A histidine, the only aromatic residue in the site, sits on a helix of the target, a RelE/ParE family toxin from a type II toxin-antitoxin system of Caulobacter. Around it the site takes in helices, strand and loops, and the binder is a nanobody. Every structure and verdict here comes from a computational prediction of the interface, and none from an experiment.

The target sequence is: MPPRPEGGVSAAGGDPGKPGLKPVRLSKTATADIRSIGNDIAIDKPRAAEAFVEQIIQRCHSIADAPEGYGLRSAFGTGVRGVAIRPYVILYRVREKDILILGVRHGARRPTPFR

The starting nanobody is: QVQLQESGGGLVQAGGSLTLSCAVSGLILVIGQIGWFRQAPGKEREFVAAILWKSGSTYYTDSVKGRFTISRDNAKNTVFLQMNSLKPEDTAVYYCAALPGFSSNIDPDEEYYNYWGQGTQVTVSS

The predicted pose of the binder on its target:
């Protein structure tokens, strides 16, 4: 079961009178990372690759439930937070109006900062 | 990672109708919403309409409400813009664009749309 952020799911999308969740946006780098991860897995395990890509995307969307619920990963840049999806980490930043997914990196690799 | 191709533009008389298509390909699982934008000669590009990929919820700029309908083919990765009661003021190059991610609301701000088609010309003669 994927880890859940603190706090519950709000009434986003179902009640126009209540505040919605911040949108989650994927950078071009994050999209390219996800495609690369999927392609690498598909070399040996094509059925598993599709399932894992979907899990990454679903984990990205779940960040909106508690944007500050995951720890800072300062080695990746100022304000960057990380959500594990082993063996990878989803790197993101909470901005004033949205949540930006910066990239998806292998947890065993040396961090490279995002701007 | 995401490719977009518009089609269906052309010349039409005022009061006429036209349907634009936007074929979406690539890593489609990341797409949160598809928007249509337009740019008239000498003007800045402006938002026209958008649809949330999963829910099908739609939003329109005021000048096209009641005349334009955005929709998505459930079986295909294609978004349509049905344009009725066309006016000379609708003359523009129309672009479709993709915003990757998730939102329960439409975002009309073009700076968040990462992927763009090449555009299709719509000309409405008086």
């Amino acid at each position: 079961m994927p880890p859940r952020p603190e706090g519950g799911v709000s009434a986003a999308g179902g009640d126009p009178g209540k505040p919605g969740l911040k949108p989650v946006r994927l950078s071009k780098t994050a999209t390219a990372d996800i495609r690369s991860i999927g392609n690498d897995i598909a070399i040996d395990k094509p059925r598993a690759a599709e399932a894992f890509v979907e899990q990454i995307i679903q984990r990205c969307h779940s960040i909106a439930d508690a944007p500050e619920g995951y720890g800072l990963r300062s080695a990746f840049g100022t304000g960057v937070r990380g959500v594990a999806i082993r063996p990878y980490v989803i790197l993101y930043r909470v901005r004033e109006k949205d949540i930006l997914i910066l990239g998806v990196r292998h947890g065993a690799r040396r961090p490279t900062p995002f701007r | 990672q995401v490719q977009l191709q518009e089609s269906g533009g052309g010349l039409v008389q005022a009061g006429g109708s036209l349907t634009l298509s936007c074929a979406v390909s690539g890593l489609i699982l990341v797409i949160g919403q598809i928007g249509w934008f337009r740019q008239a000669p000498g003007k800045e590009r402006e938002f026209v309409a958008a649809i949330l990929w999963k829910s099908g919820s739609t939003y329109y700029t005021d000048s096209v409400k009641g005349r334009f309908t955005i929709s998505r083919d459930n079986a295909k990765n294609t978004v349509f813009l049905q344009m009725n009661s066309l006016k000379p003021e609708d003359t523009a190059v129309y672009y479709c664009a993709a915003l990757p991610g998730f939102s329960s609301n439409i975002d009309p701000d073009e700076e968040y749309y990462n992927y763009w088609g090449q555009g299709t010309q719509v000309t409405v003669s008086s």

Residues are numbered sequentially along each chain, without an antibody numbering scheme. Mutations are always in the binder, and each variant is built from and compared with the incumbent, the best design so far.

What does Phe102Leu, in CDR3, do to the starting design? Predicted binding is much weaker. Phe102 makes a backbone-to-backbone hydrogen bond with the target's strand residue Val24 and packs against both Val24 and the helical His61. With leucine, no reliable pose emerges. Leucine has the same backbone groups, so the likely loss is the broad, flat ring that spans strand and helix.

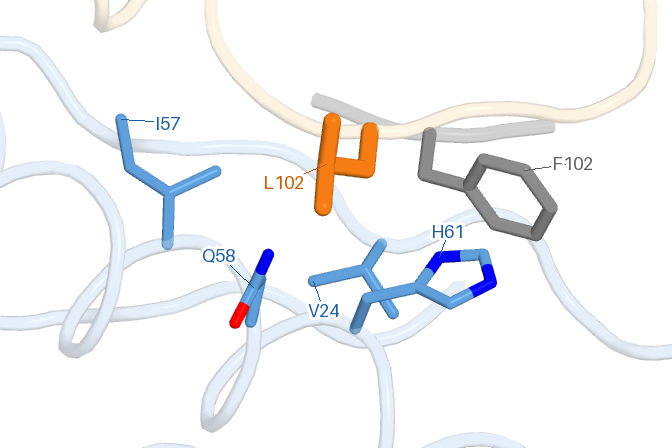
Phe102Leu beside target Val24, Ile57 and His61, with the old side chain gray, the new one orange and target residues blue. Throughout, dashed lines are the polar contacts of just the one model drawn; the description keeps to bonds found in a majority of the models.

How does Tyr112Val, also in CDR3, fare? It weakens predicted binding sharply. Tyr112 lies against the target's Arg25, whereas the valine variant cannot be placed with confidence. An aromatic face suits arginine's long chain and flat, charged tip, and valine is probably too short to substitute.

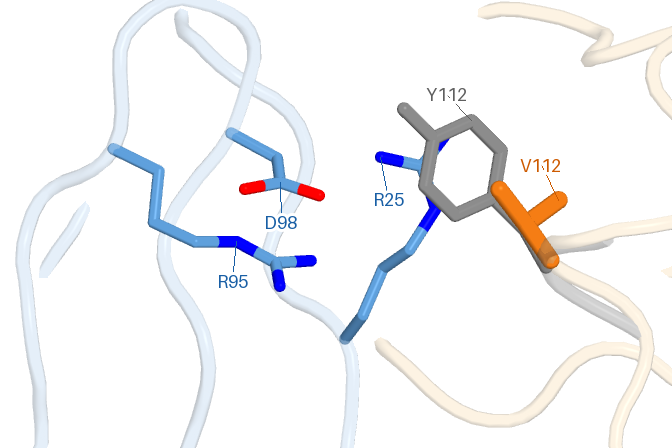
Tyr112Val, laid onto the earlier design's pose, near target Arg25, Arg95 and Asp98.

What follows from Gly101Ser, in the same loop? Predicted binding falls a long way. Gly101 only grazes the target's Val24, Arg25 and Leu26, and serine leaves the pose uncertain. Yet the glycine lies between binder Pro100 and Phe102, which both hydrogen-bond to that strand's backbone. A side chain here may crowd the strand or disfavor a bend that glycine adopts easily.

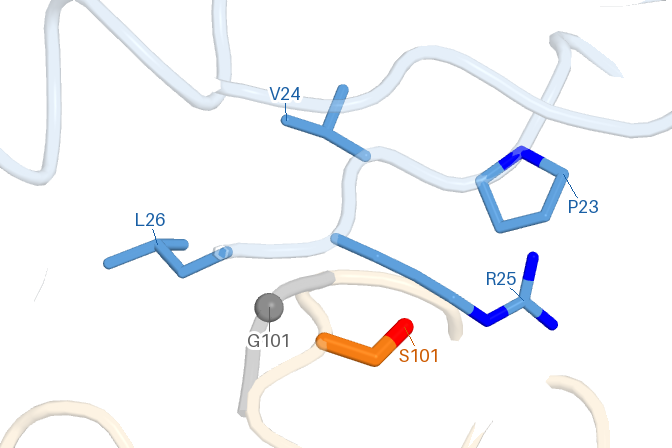
Gly101Ser alongside target Pro23, Val24, Arg25 and Leu26.

What about Tyr115Glu, at the end of CDR3? Binding is predicted to be weaker. Tyr115 rests against the target's Lys28, while glutamate hardly reaches it. Opposite charges might seem a natural match, but the ring's packing against the lysine appears to be worth more.

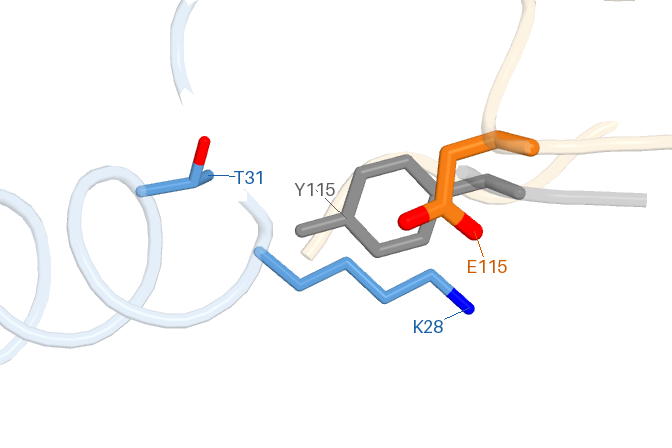
Tyr115Glu near target Lys28 and Thr31.

And Asn114Ser, one position earlier? Predicted binding is stronger, and this variant becomes the incumbent. Asn114 hydrogen-bonds to the backbone of the target's Leu26 and packs against its Lys28. Serine keeps the packing and trades that bond for one from its own backbone to Lys28. The smaller side chain may let the loop settle more comfortably there.

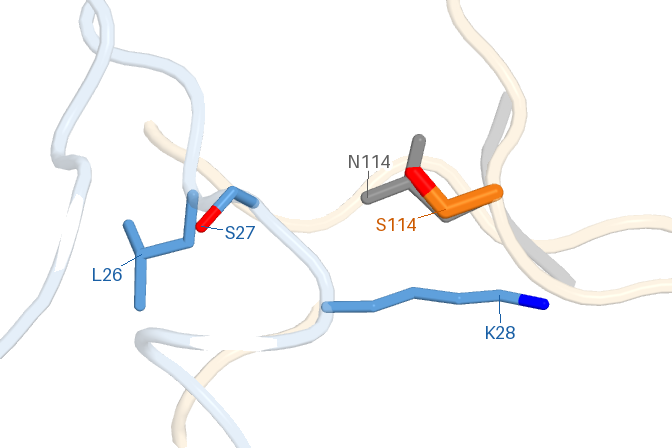
Asn114Ser beside target Leu26, Ser27 and Lys28.

How does Phe102Leu behave with Ser114 in place? Again, predicted binding is far weaker. In this incumbent, Phe102 packs against the target's Ile57 as well as Val24 and His61, and keeps its backbone bond to Val24. Leucine once more gives no dependable pose, which reinforces the case for the ring.

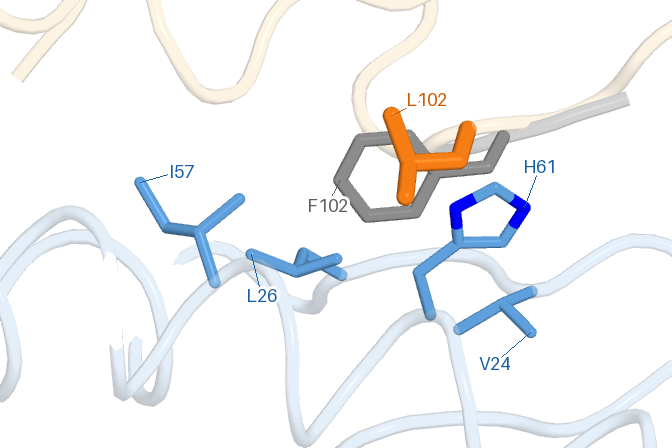
Phe102Leu, laid onto the earlier design's pose, among target Val24, Leu26, Ile57 and His61.

What happens when Ser57Trp in CDR2 is paired with Gly101Asp in CDR3? The pair greatly weakens predicted binding. Binder Ser57 has no lasting target contact, Gly101 skims the target's strand from Val24 to Leu26, and the variant has no trustworthy pose. Aspartate could cause the same trouble as serine at position 101, but the two mutations' effects cannot be separated.

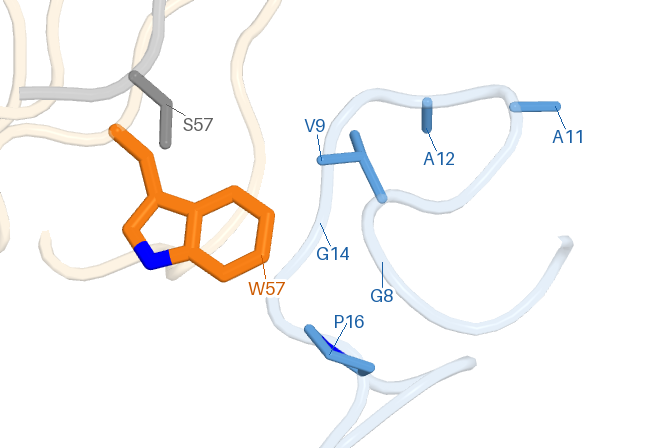
Ser57Trp near target Gly8, Val9, Ala11, Ala12, Gly14 and Pro16.

Where does Leu27Glu, in CDR1, lead? It leads to much weaker predicted binding. Leu27 packs against the target's helical Ile34 and Arg35, and with glutamate the complex is no longer confidently placed. Despite the arginine's positive charge, this patch seems to call for a nonpolar partner for the isoleucine and the arginine's hydrocarbon stem.

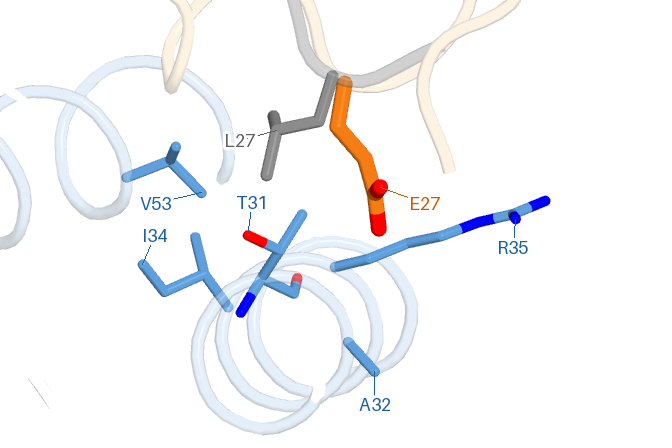
Leu27Glu near target Thr31, Ile34, Arg35 and Val53.

What does Leu27Val do instead? Predicted binding drops steeply here too. No convincing pose replaces the one in which leucine meets the target's Ile34 and Arg35. Valine is nonpolar but shorter, and it branches close to the backbone, so leucine's reach and shape probably matter along with its hydrophobicity.

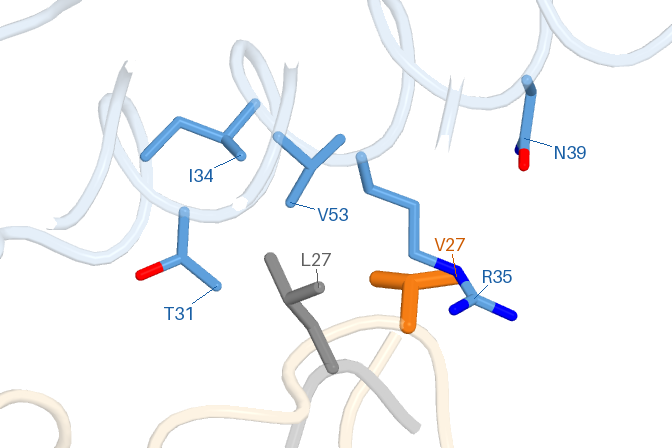
Leu27Val, laid onto the earlier design's pose, near target Thr31, Ile34, Arg35 and Val53.

How does Tyr115Trp compare with the incumbent? Its predicted binding is far weaker. Tyr115 packs against the target's Lys28, but the tryptophan variant finds no secure pose. Aromatic character alone appears insufficient: the larger double ring may not fit, or the tyrosine hydroxyl may be missed.

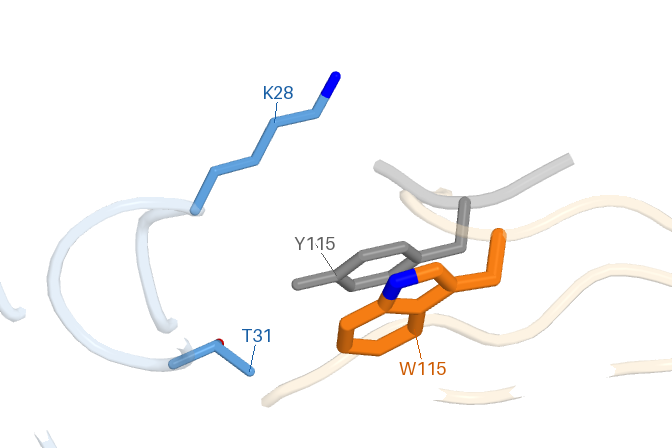
Tyr115Trp near target Lys28 and Thr31.

What comes of Ser55Leu in CDR2 together with Ile106Val in CDR3? Predicted binding strengthens, and both mutations pass into the new incumbent. Neither position touches the target consistently, before or after. The contacts therefore do not explain the gain, and neither mutation can be credited alone.

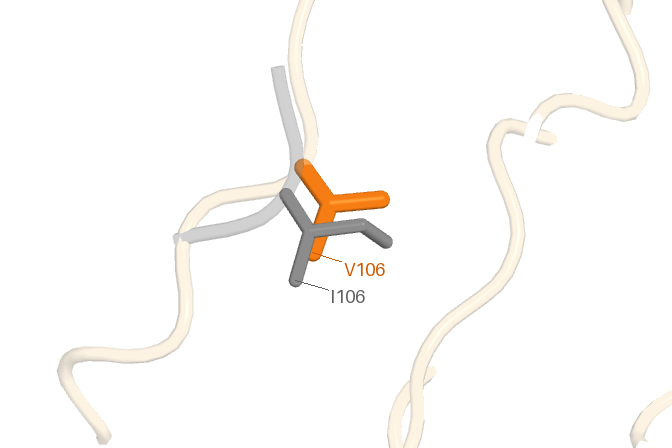
Ile106Val, with no target residue close enough to be drawn.

What is the effect of Asp107Met, in CDR3? Binding is predicted to be stronger, so the methionine is carried forward. Asp107 forms a salt bridge with the target's Arg25, whereas methionine packs against its loop residue Pro23. The pose shifts, adding packing of binder Tyr59 on target Ser10 and of binder Pro100 on target Leu26. An exposed salt bridge competes with water and can be worth little, so the new packing and placement plausibly outweigh it.

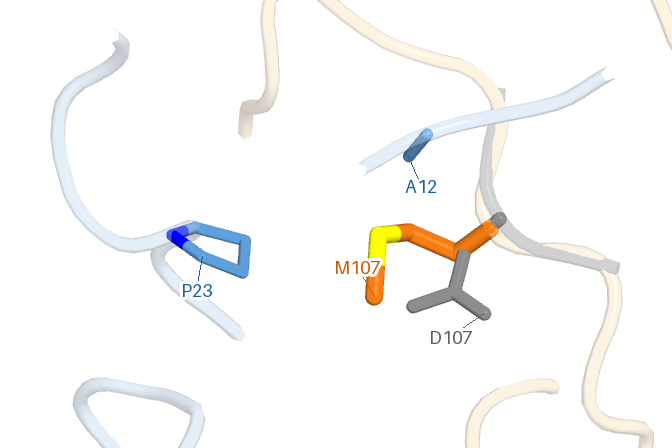
Asp107Met near target Ala12 and Pro23, with the old binder laid onto the new pose.

How does the neighboring Val106Leu turn out? Predicted binding becomes much weaker. In the incumbent's pose, Val106 now makes a backbone-to-backbone hydrogen bond with the target's Ala12. Leucine holds no stable contact, the pose moves, and binder Tyr59 leaves target Ser10. Valine and the original isoleucine both branch next to the backbone, which may support a loop shape that leucine does not.

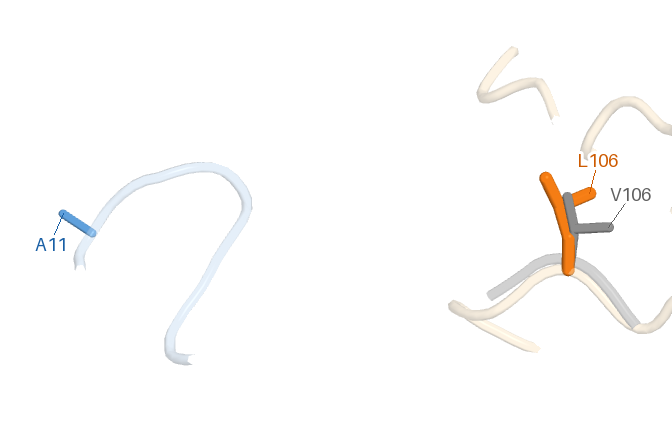
Val106Leu near target Ala11.

What does Tyr59Gly, in CDR2, change? Predicted binding is essentially unchanged, and the incumbent stays, with its tyrosine. Tyr59 packs against the target's Ser10, and glycine gives up that contact. It thus seems to contribute little, which also makes its loss an unlikely explanation for the Val106Leu result.

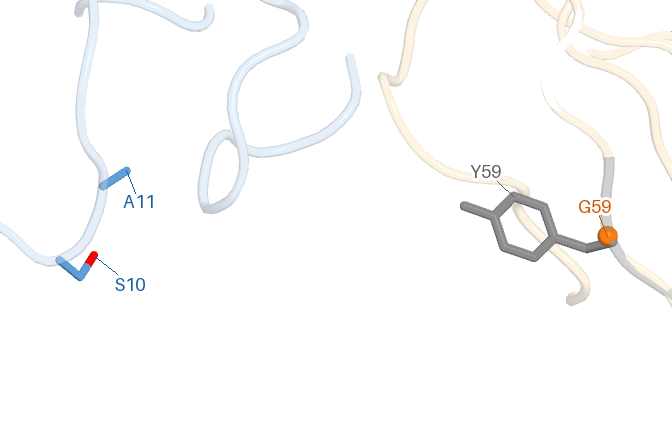
Tyr59Gly near target Ser10 and Ala11.

What results from combining Gly101Ser and Tyr115Val in CDR3? The combination is predicted to bind far more weakly. Gly101 brushes the target's Val24, Arg25, Leu26 and His61, Tyr115 packs against its Lys28, and the variant cannot be reliably positioned. Gly101Ser alone did comparable damage in the starting design, so the valine's share is unknown.

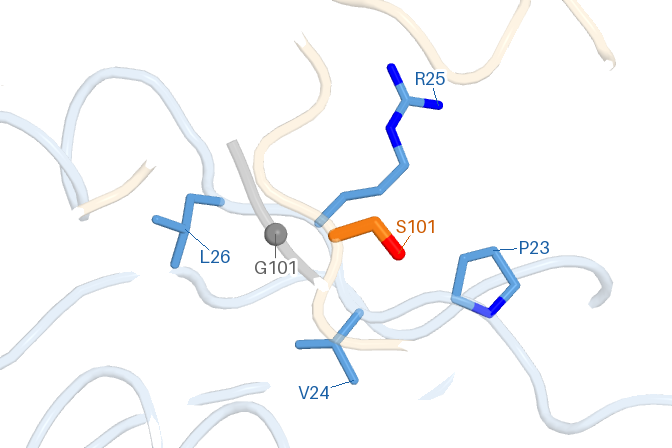
Gly101Ser alongside target Pro23, Val24, Arg25 and Leu26.

And what of Pro100Ala, in CDR3? Predicted binding grows stronger, making this variant the incumbent. Pro100 both packs against the target's Leu26 and makes a backbone-to-backbone hydrogen bond with it. Alanine loses the packing but keeps the bond, and binder Gln1 gains a hydrogen bond to the backbone of target Lys28. Removing proline's ring may let the binder seat itself better along the strand.

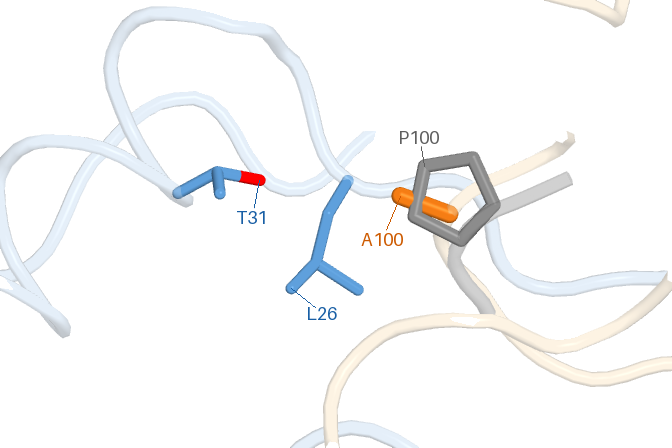
Pro100Ala near target Leu26 and Thr31.

This variant is the best overall, carrying Ser55Leu, Pro100Ala, Ile106Val, Asp107Met and Asn114Ser. Its predicted binding is much stronger than the starting design's, and its interface is modelled with confidence.

The final sequence is: QVQLQESGGGLVQAGGSLTLSCAVSGLILVIGQIGWFRQAPGKEREFVAAILWKLGSTYYTDSVKGRFTISRDNAKNTVFLQMNSLKPEDTAVYYCAALAGFSSNVMPDEEYYSYWGQGTQVTVSS

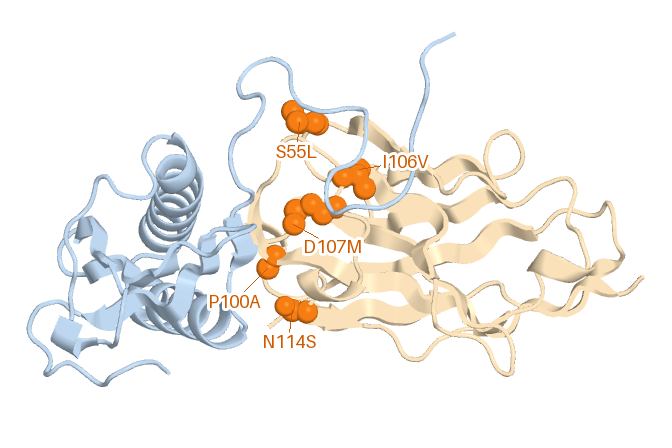
The whole final complex, with the target pale blue, the binder pale orange and side chains that differ from the start as orange spheres.

For this target, the predictions favor a CDR3 whose backbone pairs with the strand at target Val24 and Leu26, using alanine at binder position 100, glycine at 101 and phenylalanine at 102, its ring against target His61. They favor tyrosines at binder positions 112 and 115, against target Arg25 and Lys28 respectively, with a small serine at 114. Methionine at binder 107 suits target Pro23, and valine is preferred to leucine at 106. In CDR1, they favor leucine at 27 against target Ile34 and Arg35. Binder Gln1 and Val30 also contact the helices, though neither was varied.

The predictions argue against adding a side chain at binder position 101, trading the rings at 102 and 112 for smaller aliphatic groups, enlarging the ring at 115 or shortening Leu27. Nor do they reward matching the target's positive charges: at binder positions 27, 107 and 115, a well-fitting uncharged side chain is favored over an acidic one.